# An antibody Fv against a Streptomyces transglycosylase SLT domain-containing protein

Target sequence: MRRRIRAVFIEAPDRAVAIADCQSFLDPPHILPNINGTRNWGLFQISDARLKELGGTPGKALDPEWNIHAAKRLWSRDRDFGDWPHCDRAFRGSPSPSPSP

Starting Fv: VH: QVQLPESGPRLVKPSETLSLTCSVSGESVNNRRYGWTWIRQHPGKGLEWIGNIFYSGRTEYSPSLKTRLTISIDTSKNQFYLRLNSATAADTAVYYCARTPLGGPSEEGPVGAMDVWGQGTTVTVSS VL: DIVMTQSPLSLPVTPGEPASISCRSSQSLLRKNKNTYLDWYLQKPGQSPQLLIYLVSNRFSGVPDRFSGSGSGTYFTLKISRVEAEDVGVYYCMQSYDDYDTFGQGTKVEIK

Here is the predicted structure of the unmutated complex.
């Protein structure tokens, strides 16, 4: 799975793998249900609303190749991981100072 | 079961450094699925977020405390720490540590919220 | 900083009656992933805070269904359909929109 993600996210391969691992434990059929009946789907936890925007379906979202490319399309809008803000907080480069000893 | 007991000196003198430890059991602090959070509560007041640390070593600090604040992590001891320099009476509070899921689709790990809290430890800053 | 404002700050209640607490944010908590990062906590007397509701409307594990959350953008509501004696304490909203989390001031719910 890591190799497939890196092959699509050539601009930020290690960060993309880390985001997917944080989102789904690198598990393509992973689903997060919400109380309101919506769900987040697959490797990058694509939401129902984003699925609709991307012309996807639940079945496509659980396919690892479709999910990775869908995530790349979302990333490409701003060239950042802002669609996954909490996993991304661990990797944003600044402005936090390094811990002192 | 995940537990987050806080520990450290109960009394700190003004101008000294307030130092606390959160000892994590039942989960690794090096798990990239979680952030590790400090929160405090002044006597008779509400909750104040202090900051986070992640397995990457990246930290996030409350802007009001940033110049005095260091949060650090020791994966070998499975602990994370709060250091607040130049303590004043305004730093008297109950201090909590907490776990914050960053991702992961478990119904038990709500993204962005603090799903496990320590019991809290009272620190008094007084002469 | 995103300022979270709760209303009321004090809420005396009679058991069995409904209760409602509002929370306003100084900016939208909706991210481009279509998630809204607003949570609710309860701190019972003498206890640590506990998570009640995450992402506006999702009940955390073990939270009774008499608790419900709603809202969008900058205005959010926590409702208790029938207050029980064990529901007393201070309720906090919190935002986790970006790098700096903030709590509301708290709403103290107590038996009248």

The site centres on the target's helical stretch from P85 to R92, flanked by an acidic patch (D78, D80, D83), the region from D21 to I35, and a proline-rich tail. Binder residues carry H: or L: for heavy or light chain and are numbered sequentially along each chain; unprefixed residues belong to the target.

All structures, and all judgments of stronger, weaker or unchanged binding, are computed rather than measured. Each variant is compared with the parent, the best design so far.

## CDR-H2 and the neighbouring loops

The first variant is H:G57->Y + L:S96->E. The CDR-H2 glycine has no stable contact, while the CDR-L3 serine hydrogen-bonds to H86. On a first look, the pair is predicted to hurt binding badly. No reliable pose emerges, so crowding by either larger side chain is only a guess.

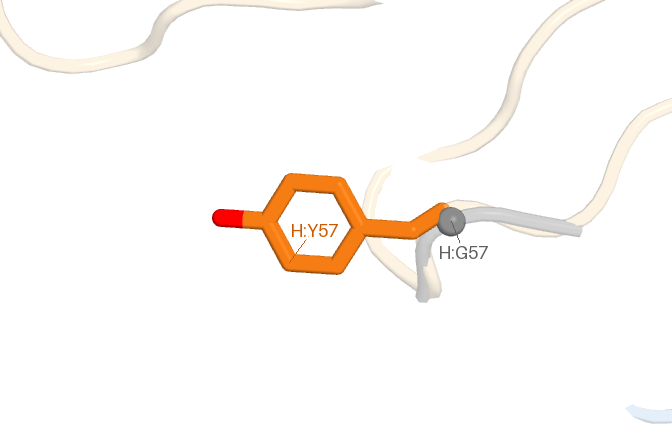
H:G57->Y laid onto the parent's pose, with no target residue near enough to draw; close-ups show old side chains gray, new ones orange and target residues blue. These views use one predicted model apiece and draw its polar contacts as dashes; the text follows the consensus of the predictions, so the two can differ.

H:S56->N changes a serine that hydrogen-bonds to the A90 backbone. With this mutation, predicted association improves, and the variant becomes the parent. Asparagine keeps the bond, while H:R58 shifts from R89 and the R92 backbone toward G93 and S94. The longer amide may let the loop sit more comfortably.

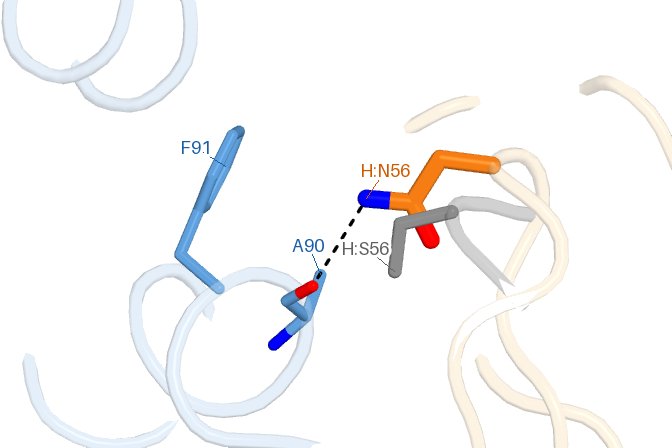
H:S56->N beside A90 and F91.

In H:P105->G + L:D98->G, the CDR-H3 proline rests on target L32, and the CDR-L3 aspartate binds the R89 backbone and pairs with R92. The predicted outcome is a gain of affinity, and both mutations are kept. The glycines only graze the target, but L:K32 gains a salt bridge to D83. Extra flexibility may help either loop settle.

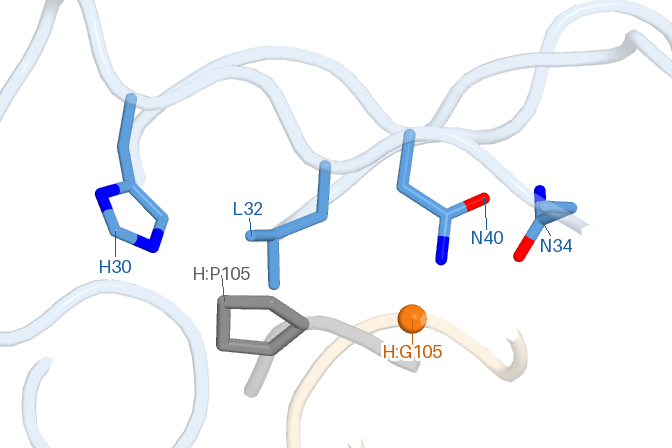
H:P105->G with H30, L32, N34 and N40.

The binder is next altered by H:G57->S, where glycine now makes a backbone hydrogen bond with target S96. Its modelled grip stays about the same, so the parent stands. Serine preserves that bond, which needs no particular side chain. A small residue apparently fits here.

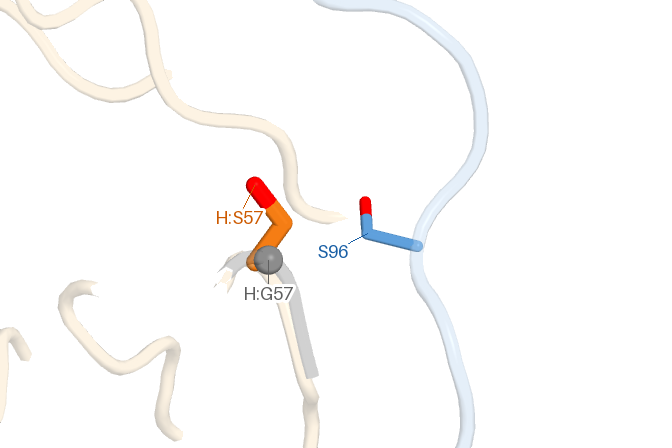
H:G57->S beside target S96.

H:T59->P + H:V111->L replaces a threonine hydrogen-bonded to the S94 backbone and a CDR-H3 valine lying against H86. The pair seems, by prediction, to hurt binding and is dropped. Proline loses the tail contact, plausibly because it has neither a backbone NH nor a hydroxyl to donate. Leucine hardly reaches H86, so either could be responsible.

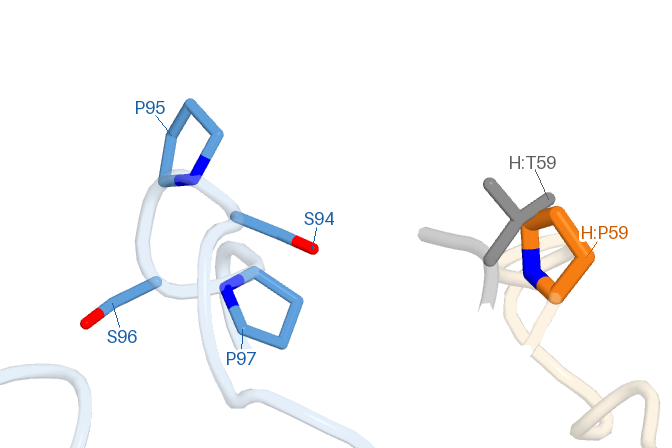
H:T59->P with S94, P95, S96 and P97.

H:R33->K + L:Y37->P changes residues in the first CDR of each chain: the arginine lies against F25, the tyrosine against P85 and H86. Predicted association deteriorates sharply. Lysine still meets F25, but proline makes no lasting contact, and L:K32 loses D80 and G82. Removing the aromatic ring and constraining CDR-L1 is the likelier cause, though it is not tested alone.

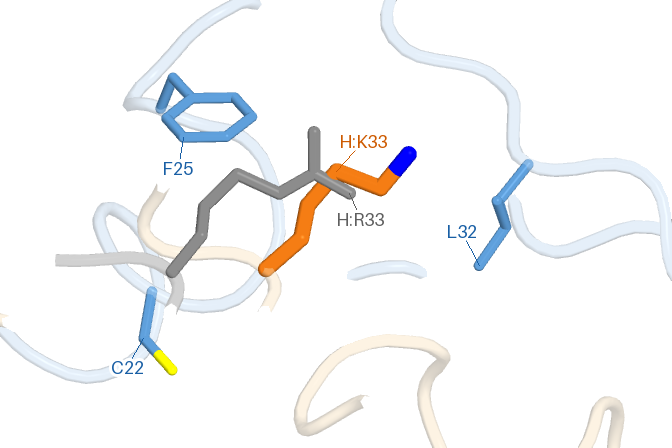
H:R33->K with C22, F25 and L32.

H:R58->E reverses the charge of a residue that lies along F91, S94 and P95 and hydrogen-bonds to the G93 backbone. The prediction is a loss of affinity. Glutamate touches only A90. Although an acid might seem suited to this arginine-bearing helix, the position probably needs arginine's reach and its ability to donate bonds to backbone carbonyls.

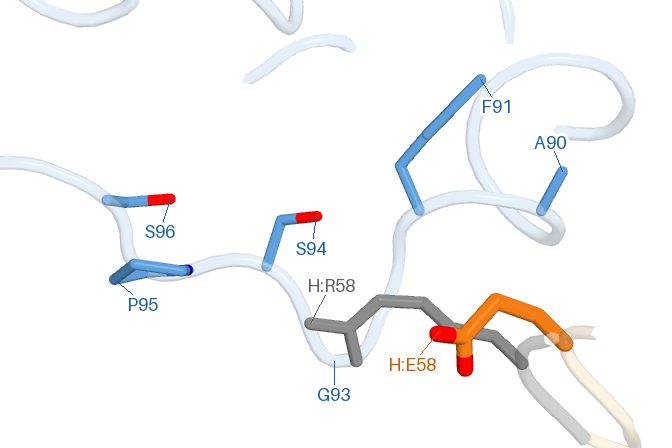
H:R58->E with A90, F91 and G93 through S96.

## R89 and the light-chain contacts

Consider H:E60->D + L:Y100->T. The CDR-H2 glutamate leans on R89 and forms a salt bridge with it; the CDR-L3 tyrosine only brushes it. The modelled grip tightens, and both mutations enter the parent. Aspartate keeps the bridge, threonine remains marginal, and the heavy-chain framework picks up P97 and P99. Smaller residues around R89 may allow a better fit.

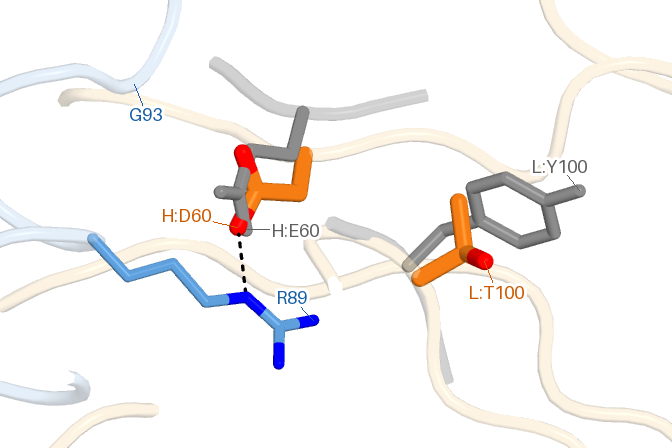
H:E60->D + L:Y100->T with R89 and G93.

H:D60->E + L:D101->N changes two aspartates that each form a salt bridge with R89. This combination is predicted to hurt binding greatly. Glutamate retains its bridge, whereas asparagine offers only a hydrogen bond. Neutralising L:D101 plausibly costs much, but the longer acid at H:60 may contribute too.

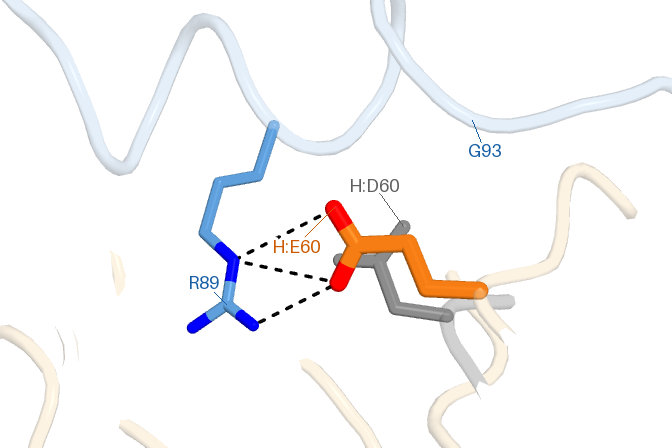
H:D60->E with R89 and G93.

In L:K34->G + L:G98->D, the CDR-L1 lysine pairs with E53 but sits near the like-charged R50, and the glycine's backbone binds R89. Computed association deteriorates, so neither is adopted here. The new glycine loses contact, and the restored aspartate keeps the backbone bond without regaining its bridge to R92. It may therefore add an unpaired charge to an already acidic loop.

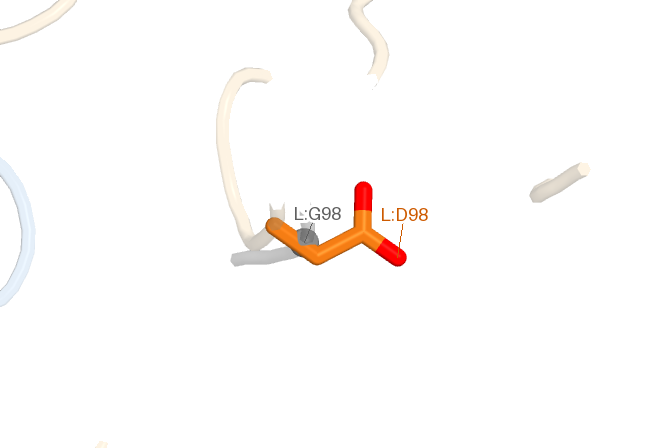
L:G98->D, with no target residue near enough to draw.

H:G109->S + L:K34->G combines that same lysine mutation, opposite R50 and E53, with a change at a CDR-H3 glycine lacking stable contacts. The predicted outcome is a gain of affinity, making this the parent. Neither new residue holds the target, but H:E107 now binds the P33 backbone and lies against I35. Serine may reshape CDR-H3, and removing lysine may relieve repulsion from R50. The contrast with the preceding variant casts suspicion on L:D98, without proving the point.

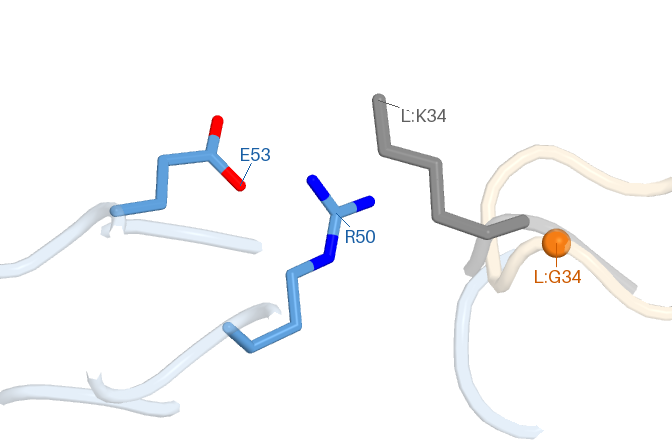
L:K34->G with R50 and E53.

## The heavy-chain face from D21 to A90

H:R32->K + H:I53->H alters a CDR-H1 arginine that pairs with D21 and rests on F25, plus a CDR-H2 isoleucine that skims target S96. The modelled grip loosens greatly. Lysine keeps D21 but leaves F25 and lies near the positive R2. Histidine makes no stable contact, and H:T59 loses a bond to S94. Arginine's flat guanidinium may suit F25 better, or histidine may disturb CDR-H2.

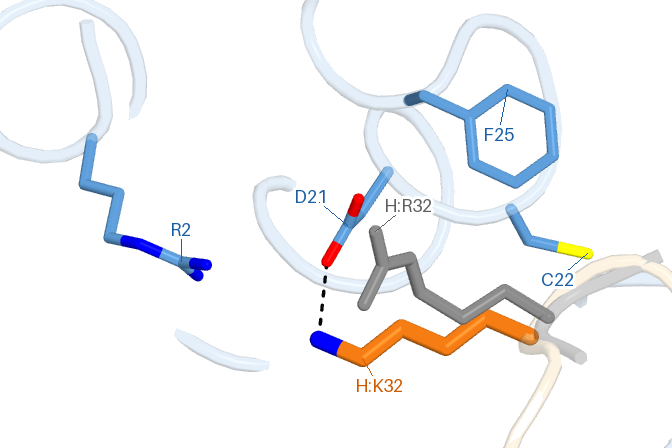
H:R32->K with R2, D21, C22 and F25.

Now take H:R33->V + L:N58->Y. Besides touching F25, the arginine hydrogen-bonds to target H30 and the Q23 backbone; the CDR-L2 asparagine touches I35. The prediction suggests harm to binding. Valine keeps only F25. Tyrosine adds a bond to N36, but H:S106 loses backbone bonds to P33 and N34. The lost polar contacts probably outweigh the new one.

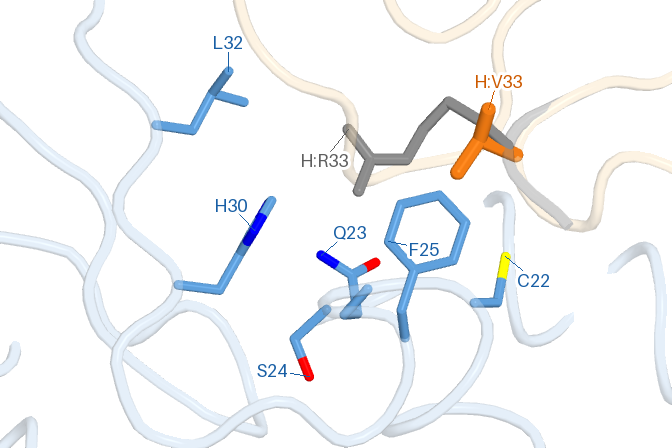
H:R33->V with C22 through F25, H30 and L32.

H:N56->S + L:T100->Y restores two starting residues, replacing an asparagine bonded to the A90 backbone and a threonine at the fringe of R89. Predicted association deteriorates. Serine now scarcely reaches A90, and tyrosine adds no firm contact. This agrees with the earlier preference for asparagine, though the tyrosine's share is unknown.

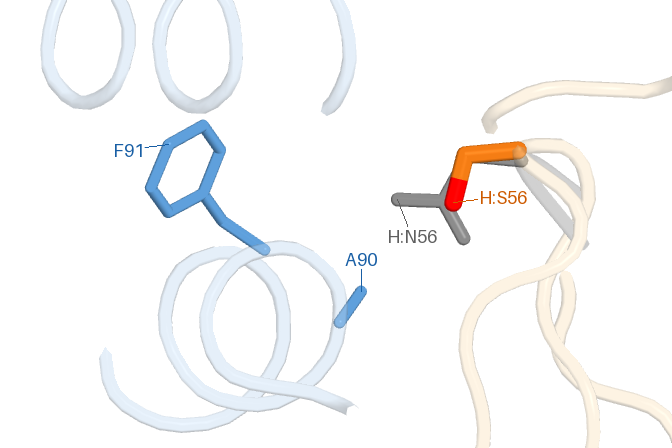
H:N56->S beside A90 and F91.

In H:F54->Y + L:R31->G, the CDR-H2 phenylalanine covers R89 and A90, and the CDR-L1 arginine rests on P85. A loss of affinity is predicted. Tyrosine keeps both ring contacts, while glycine gives up P85, and H:R33 loses its hydrogen bonds. Uncovering P85 is a plausible cause, although the added hydroxyl could also matter.

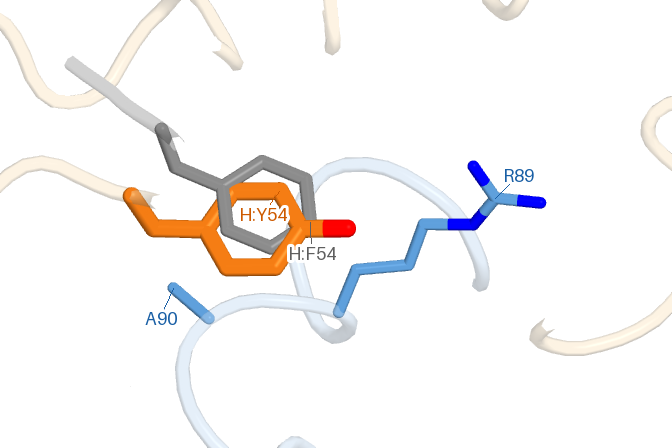
H:F54->Y with R89 and A90.

## The loops facing R89, R92 and the tail

L:D99->E + L:D101->E lengthens two CDR-L3 acids. The first binds the R89 backbone and pairs with R92; the second pairs with R89. The modelled grip loosens greatly. Both salt bridges survive, so local contacts do not explain the size of the loss. Longer side chains may shift the whole Fv, since H:R33 loses its bonds to Q23 and H30.

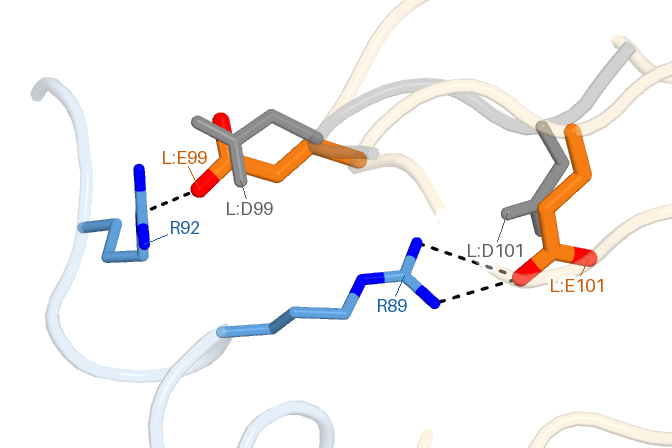
L:D99->E + L:D101->E with R89 and R92.

H:N52->D + H:T59->I changes a CDR-H2 asparagine that just touches R89 and the threonine bonded to S94. The pair is predicted to hurt binding severely and is dropped. Aspartate gains a bridge to R89. Isoleucine keeps the backbone bond and touches target S96, but loses the hydroxyl's bond. That loss, or crowding another acid beside H:D60 and L:D101, may outweigh the gains.

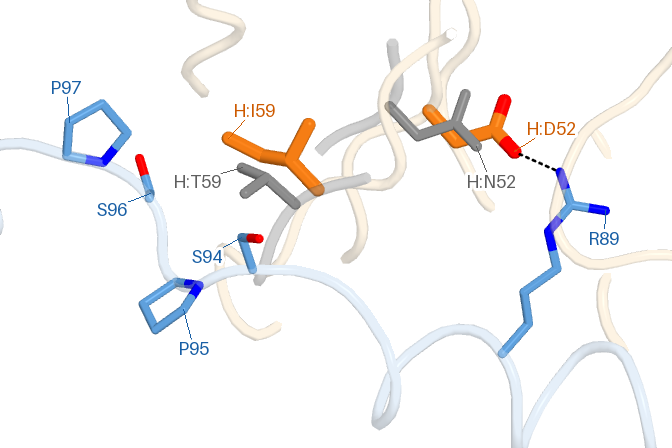
H:N52->D + H:T59->I with R89 and S94 through P97.

## The interface as a whole

The best design carries H:S56->N + H:E60->D + H:P105->G + H:G109->S + L:K34->G + L:D98->G + L:Y100->T. Its modelled interface is confident, and it is predicted to bind far better than the starting Fv.

Final Fv: VH: QVQLPESGPRLVKPSETLSLTCSVSGESVNNRRYGWTWIRQHPGKGLEWIGNIFYNGRTDYSPSLKTRLTISIDTSKNQFYLRLNSATAADTAVYYCARTPLGGGSEESPVGAMDVWGQGTTVTVSS VL: DIVMTQSPLSLPVTPGEPASISCRSSQSLLRKNGNTYLDWYLQKPGQSPQLLIYLVSNRFSGVPDRFSGSGSGTYFTLKISRVEAEDVGVYYCMQSYGDTDTFGQGTKVEIK

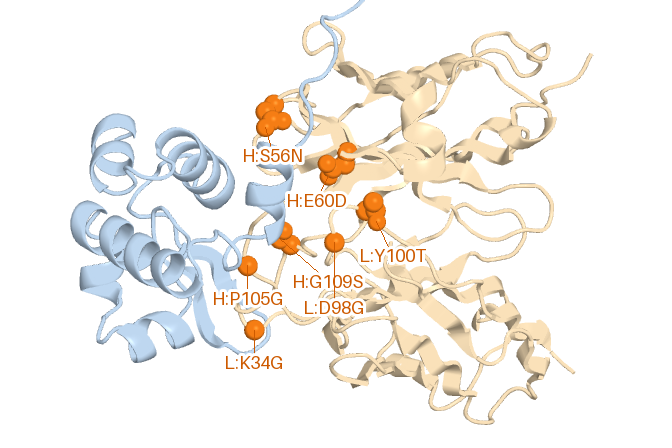
The final complex, with the target pale blue, the binder pale orange and side chains that differ from the start as orange spheres.

The predictions favor short acids facing the target's arginines: aspartate at H:60 and L:101 for R89, and at L:99 for R92. They favor hydrogen-bond donors along the backbone from A90 to S94, namely H:N56, H:R58 and H:T59. Among these, H:N56 and H:R58 have the support of single mutations; most other preferences rest on paired ones.

The best model also covers P85 and H86 with L:Y37, L:R31 and H:V111, and R89 and A90 with H:F54. Arginines at H:32 and H:33 serve D21, F25 and H30. L:S96 bonds to H86, L:K32 meets the acidic patch, and the CDR-H3 backbone binds P33 and N34. Glycine appears to suit H:105, L:34 and L:98.

The predictions argue against an acid at H:58 and, less directly, against lengthening or neutralising the aspartates, adding more acids near R89, or placing proline at H:59 or L:37. A new or preserved salt bridge does not by itself ensure better predicted binding.